# Antibody Fv design against a bacterial CdiA tRNA nuclease domain

The target was a bacterial tRNA nuclease CdiA C-terminal domain-containing protein.

Target sequence: MAKSKGKILPNGVVLENHEMATVVFLTELGYDIELIPPSRIEGLRSPDIRMLEIAWEIKTPKGSSRWTIENQFRRAVKQSSHLVFDARRLKMPSGKIIREVSKQFYHFKGIKRLMLITKQGDLVDFEK

Starting Fv, numbered sequentially along each chain: VH: DVQLQESGPGLVKPSQSLSLTCTVTGYSITSGRNWNWIRQFPGNELEWMGYIRFTGYVYYNPSLKSRISITRDTSKNQFFLQLNPVTTEDTATYYCARPSPNSLQPAYWGQGTLVTVSA VL: DIKMTQSPSLMSASPGEKVTMTCSASSSVDEVYWYQQKPRSSPKPWIYLVDMKASGVPARFSGSGSGTSYSLTISSMEAEDAATYYCQQKNKRRYTFGAGTKLEIK

All structures and outcomes below were predicted computationally, and none was checked by experiment.

## CDR-H2 and the light-chain loops

Round 1 introduced heavy-chain Arg53→Met, which ranked far lower than its parent, the starting design. This CDR-H2 arginine had only grazed target Leu29 and Leu123, yet with methionine the complex could not be modelled reliably. Such slight contacts did not explain the drop, although the positive charge may have mattered near the target's acidic residues.

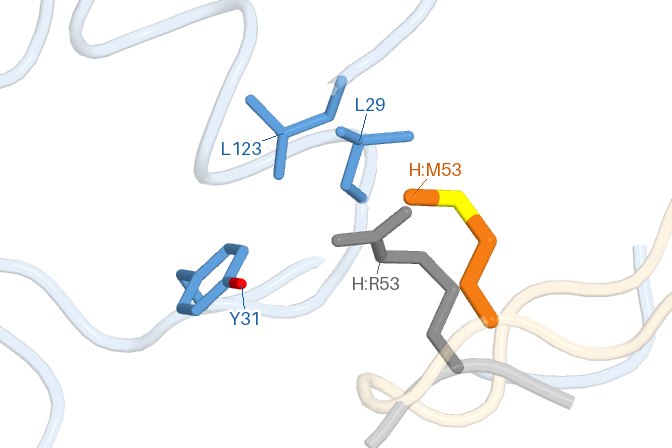
Heavy-chain Arg53→Met near target Leu29, Tyr31 and Leu123, with the old side chain in gray, the new one in orange and the target's residues in blue. Only one of the repeated predictions is pictured each time, with dashes for its possible hydrogen bonds; the discussion ignores those that don't recur across predictions.

In round 2, light-chain Leu49→Val + Asp51→Gly was strongly disfavored by the calculation. Both CDR-L2 residues had faced a target helix: Leu49 lay against Ile98 and hydrogen-bonded through its backbone to Arg99, while Asp51 formed a salt bridge with Arg99. Valine has less reach than leucine and glycine has no charge, so either could have loosened this patch. The variant's position on the target was uncertain.

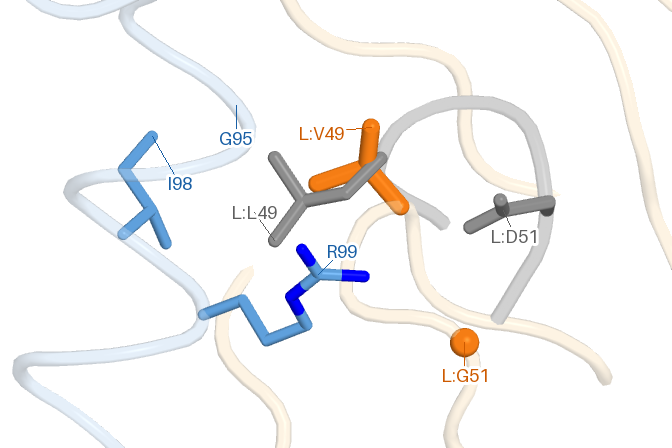
Light-chain Leu49→Val + Asp51→Gly beside target Gly95, Ile98 and Arg99.

Light-chain Asp30→Ser + Asn91→Gln, in round 3, was predicted to bind much worse. Asp30 in CDR-L1 had rested on target Ser94 and hydrogen-bonded to its backbone, whereas Asn91 in CDR-L3 had only brushed target Gln120. An aspartate suits the exposed backbone NH groups at the start of a helix, so its loss was a plausible cause. No dependable complex emerged, however, and the two effects could not be separated.

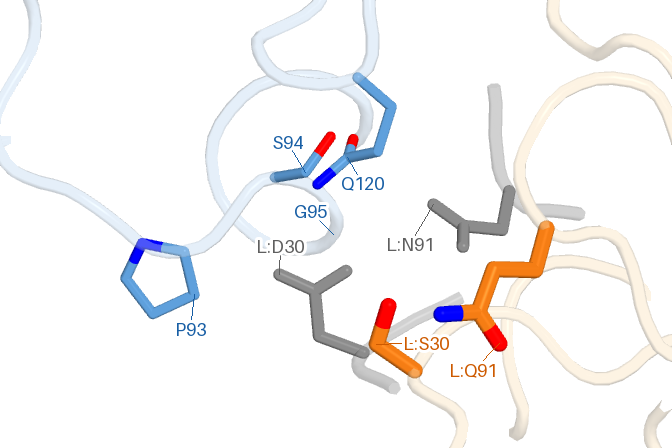
Light-chain Asp30→Ser + Asn91→Gln with target Pro93, Ser94, Gly95 and Gln120.

Round 4 made light-chain Asp51→Glu alone, and it ranked far below the parent. Glutamate kept the charge that had paired with target Arg99 and added just one methylene group, but no convincing binding mode was found. The salt bridge apparently depended on side-chain length as well as charge.

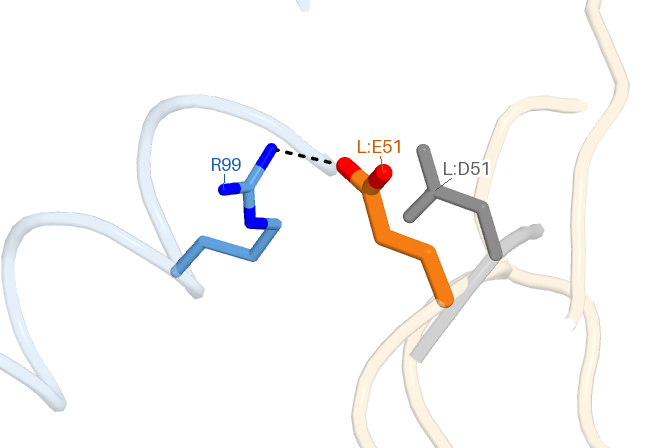
Light-chain Asp51→Glu next to target Arg99.

## The heavy-chain loops, with CDR-L3 and CDR-L2

The calculation strongly disfavored round 5, heavy-chain Tyr27→Leu + Ser103→Gly. Tyr27 in CDR-H1 had hydrogen-bonded to target Glu127, which a leucine side chain cannot do. Ser103 had made only glancing contact with target Val124, though glycine may have made CDR-H3 more flexible. The variant could not be placed with confidence, and either mutation could have been responsible.

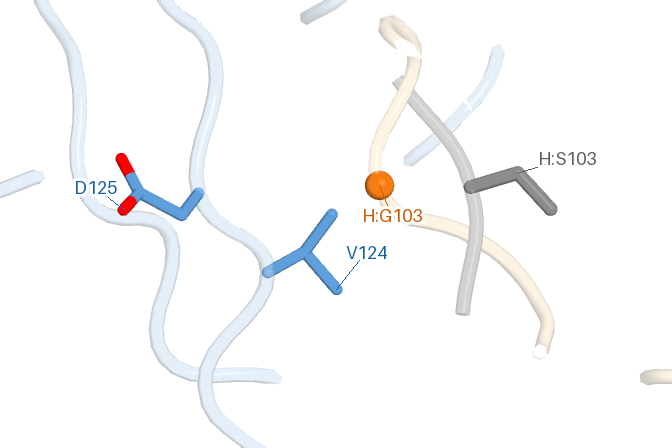
Heavy-chain Ser103→Gly, superposed on the parent's pose, near target Val124 and Asp125.

Round 6 combined heavy-chain Tyr60→Trp + light-chain Asn91→Asp and was predicted to bind far worse. Tyr60 in CDR-H2 had no lasting contact with the target, and Asn91 lay just within reach of target Gln120. Those contacts offered no explanation, and the variant yielded no trustworthy structure to inspect.

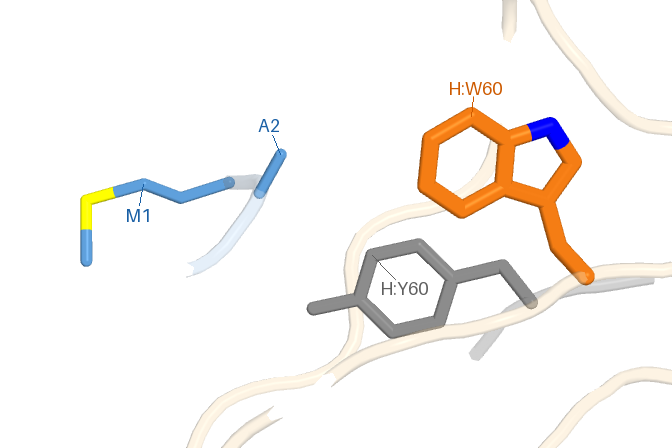
Heavy-chain Tyr60→Trp near target Met1 and Ala2.

In round 7, heavy-chain Pro101→Ser + Asn102→Arg ranked lower, with the binding mode unresolved. In CDR-H3, Pro101 had skimmed target Tyr106 and the strand from Asp125 to Glu127, while Asn102 had packed against Tyr106 and Phe126. Removing proline may have relaxed the loop, or the long, charged arginine may have fitted poorly against these aromatic rings.

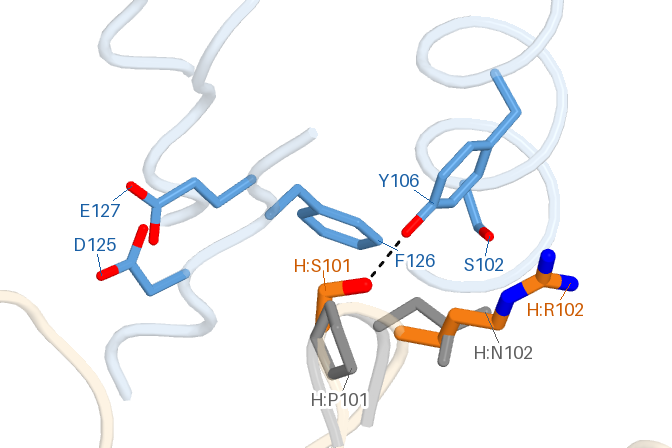
Heavy-chain Pro101→Ser + Asn102→Arg with target Ser102, Tyr106, Asp125, Phe126 and Glu127.

Heavy-chain Tyr57→Phe + light-chain Leu49→Val was disfavored in round 8. Tyr57 in CDR-H2 had leaned on target Lys3 and Leu29, and phenylalanine kept its ring but dropped the hydroxyl. Valine again shortened the side chain facing target Ile98. The modelled complex was unreliable, and although Val49 had now appeared in two lower-ranked variants, it had not been tried alone.

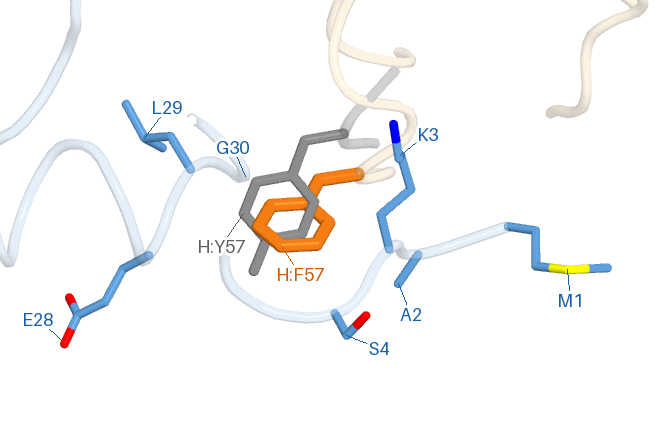
Heavy-chain Tyr57→Phe beside target Met1 to Ser4 and Glu28 to Gly30.

## CDR-H1, CDR-H3 and CDR-L2

Round 9 brought heavy-chain Gly32→Tyr + Asn102→Gly, which was predicted to bind better and became the new parent. Gly32 in CDR-H1 had hardly reached target Arg113 and Asp125. Tyr32 spread across two target strands, packing against Arg113, Met115, Asp125, Phe126 and Glu127 and hydrogen-bonding to the backbones of Leu114 and Phe126. A broad ring with a polar tip suits a surface where side chains and backbone are both accessible.

Gly102 gave up the asparagine's packing on target Tyr106 and Phe126 but formed a main-chain hydrogen bond with the backbone of Asp125, perhaps because having no side chain let the loop approach closely. Meanwhile, heavy-chain Arg53 took over the salt bridge to target Asp125 from heavy-chain Arg33. Both mutations made new contacts, so the gain belonged to the pair.

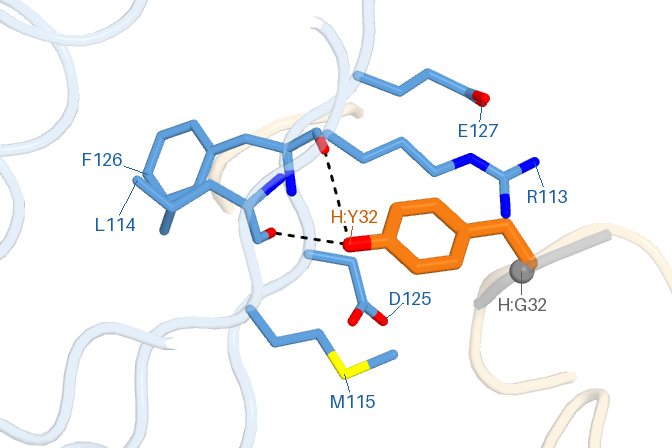
Heavy-chain Gly32→Tyr with target Arg113, Leu114, Met115, Asp125, Phe126 and Glu127.

In round 10, heavy-chain Tyr27→Arg + light-chain Leu49→Met ranked far lower than the new parent. Arginine might in principle have paired with target Glu127, the tyrosine's hydrogen-bond partner, and methionine kept a hydrophobic group opposite target Ile98. Even so, no credible complex was obtained. The shapes of tyrosine and leucine may have mattered here, though every replacement at either position came with a second mutation.

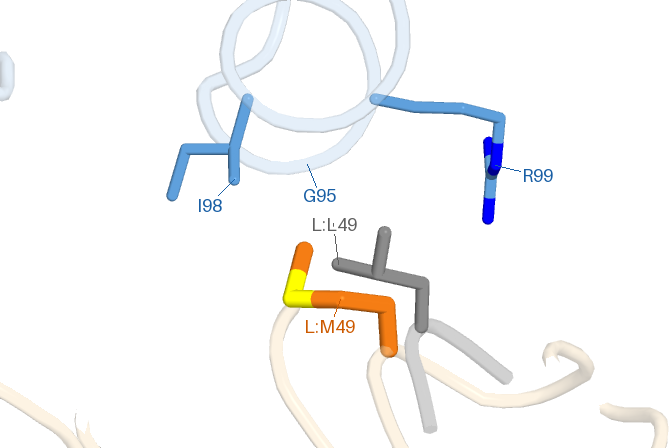
Light-chain Leu49→Met facing target Gly95, Ile98 and Arg99.

## CDR-H2, CDR-L3 and the neighboring heavy-chain loops

Heavy-chain Phe54→Glu + light-chain Asn91→Glu was strongly favored by the calculation in round 11, and both mutations were carried forward. Phe54 in CDR-H2 had packed on target Leu52 and Met115. Glu54 instead lay against target Tyr31 and hydrogen-bonded to it, a carboxylate being a good acceptor for a tyrosine hydroxyl. Next to it, heavy-chain Thr55 gained a hydrogen bond to the backbone of target Leu29 and a contact with Gly30.

In the light chain, Glu91 turned a marginal contact with target Gln120 into a hydrogen bond, and the backbone of Lys92 also bonded to Gln120. Glutamate may have combined the reach and charge that aspartate and glutamine each supplied only in part, but all three were tried with different partner mutations. The gain came despite the loss of the light-chain Lys90 salt bridge to target Asp122, and of hydrogen bonds from heavy-chain Tyr32 and Arg33 to the backbones of target Leu114 and Asp125, respectively.

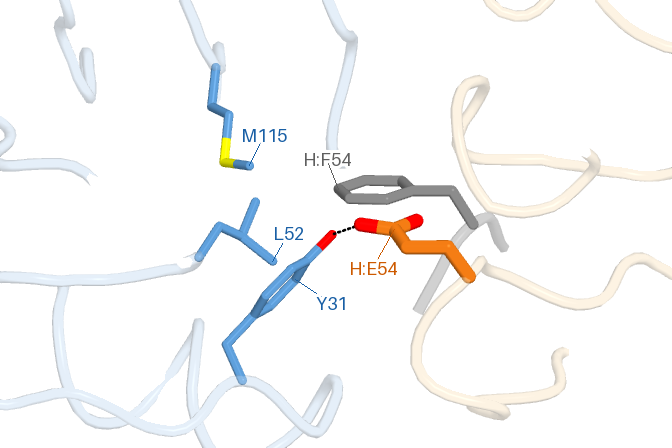
Heavy-chain Phe54→Glu with target Tyr31, Leu52 and Met115.

Round 12 made the single mutation heavy-chain Arg33→Tyr, which ranked higher and gave the next parent. By then this CDR-H1 arginine had kept only a faint contact with target Asp125. Tyr33 packed against Asp125 and Glu127 and hydrogen-bonded to Glu127, so a ring with a hydroxyl seemed to serve this acidic strand better than a charge that had lost its partner. The rest of the loop also engaged more closely: Tyr27 packed on target Glu127, the Ser31 backbone bonded to target Arg113, and Tyr32 recovered its bond to the target Leu114 backbone.

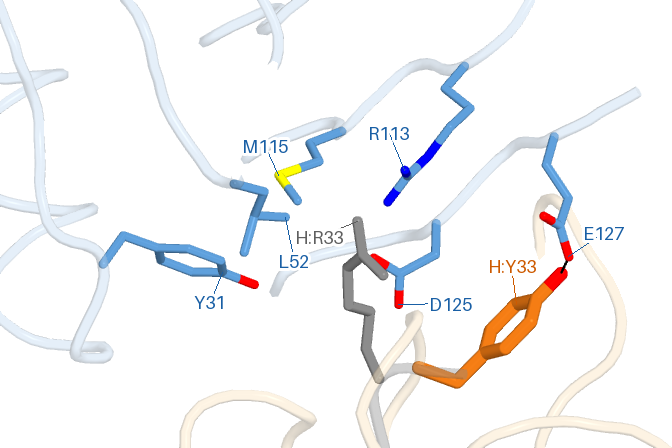
Heavy-chain Arg33→Tyr among target Tyr31, Leu52, Arg113, Met115, Asp125 and Glu127.

Round 13, heavy-chain Tyr57→Leu + light-chain Tyr95→Asp, was predicted to bind worse. Leu57 kept the tyrosine's contact with target Leu29 and added one with Ala2. Tyr95 in CDR-L3 had both packed on and hydrogen-bonded to target Asp122, whereas Asp95 made no steady contact. Light-chain Arg93 traded its packing on target Gln120 and Gly121 for a hydrogen bond to the Gly121 backbone, and light-chain Asp30 lost its bond to the target Ser94 backbone. A short acid near another acid was the likelier problem, but neither mutation was isolated.

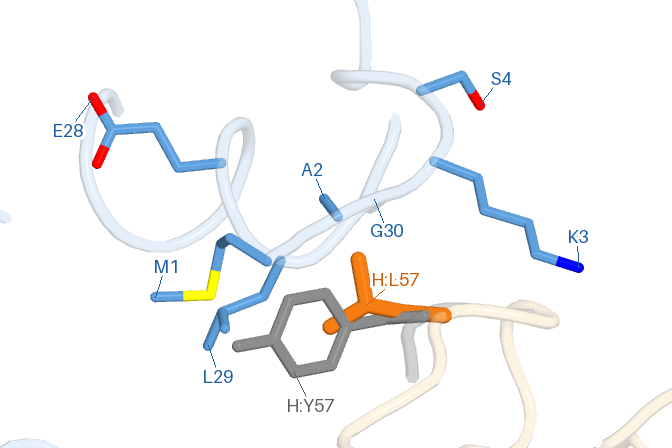
Heavy-chain Tyr57→Leu beside target Met1 to Ser4 and Glu28 to Gly30.

In round 14, the calculation strongly disfavored heavy-chain Thr55→Asp + Gly102→Tyr. Thr55 had hydrogen-bonded to the target Leu29 backbone and packed on Gly30 and Tyr31, and Gly102 had paired main chain to main chain with target Asp125. Aspartate would lack threonine's hydroxyl and put a second acid beside heavy-chain Glu54, while tyrosine, like arginine earlier, may have been too bulky at position 102. With no reliable pose for the variant, both explanations remained conjecture.

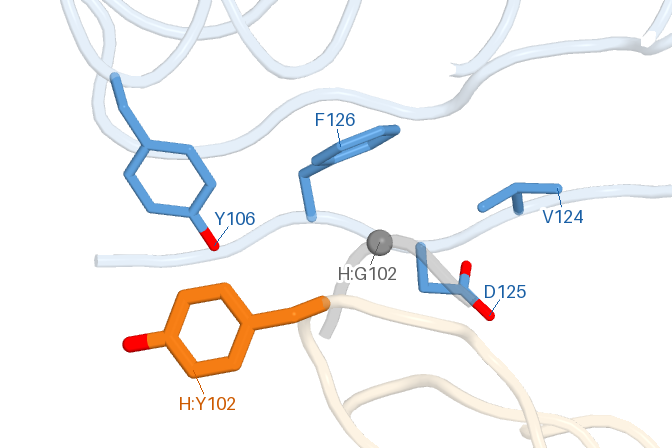
Heavy-chain Gly102→Tyr, superposed on the parent's pose, near target Tyr106, Val124, Asp125 and Phe126.

## The resulting Fv

The best design was that of round 12, carrying heavy-chain Gly32→Tyr + Arg33→Tyr + Phe54→Glu + Asn102→Gly and light-chain Asn91→Glu. It ranked far higher than the starting design, and its interface was predicted with confidence, although the Glu91 hydrogen bond to target Gln120 was no longer among its main contacts.

Final sequence: VH: DVQLQESGPGLVKPSQSLSLTCTVTGYSITSYYNWNWIRQFPGNELEWMGYIRETGYVYYNPSLKSRISITRDTSKNQFFLQLNPVTTEDTATYYCARPSPGSLQPAYWGQGTLVTVSA VL: DIKMTQSPSLMSASPGEKVTMTCSASSSVDEVYWYQQKPRSSPKPWIYLVDMKASGVPARFSGSGSGTSYSLTISSMEAEDAATYYCQQKEKRRYTFGAGTKLEIK

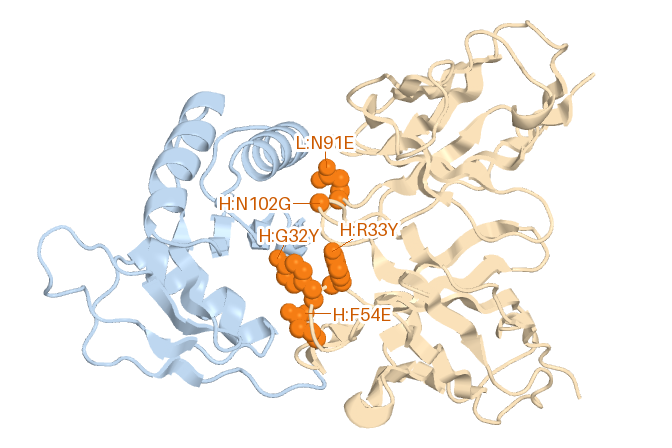
The whole final complex, with the target in pale blue, the Fv in pale orange and the side chains that differ from the start as orange spheres.

## What the predictions favored

The predictions favored a binder centered on the target strands at Arg113 to Met115 and Gly121 to Glu127. Heavy-chain tyrosines at 27, 32 and 33 supplied rings for packing and hydroxyls for hydrogen bonds. Heavy-chain Arg53 paired with target Asp125, Gly102 met that residue's backbone, and Leu104 covered target Asp122 and Val124. Light-chain Arg93 and Tyr95 offered target Asp122 a positive charge and a hydroxyl.

Around this center, the favored design placed polar heavy-chain Glu54 and Thr55 against target Leu29 to Tyr31, with Tyr57 resting on Leu29. In the light chain, acidic Asp30 and Glu31 faced target Ser94, hydrophobic Leu49 met Ile98, and the short acid Asp51 paired with Arg99.

The clearest changes to avoid, each disfavored on its own, were methionine in place of heavy-chain Arg53 and glutamate in place of light-chain Asp51. On the weaker evidence of paired mutations, the predictions also argued against bulk at heavy-chain 102, aspartate at heavy-chain 55 or light-chain 95, and replacing heavy-chain Tyr27 or Tyr57 or light-chain Asp30 or Leu49.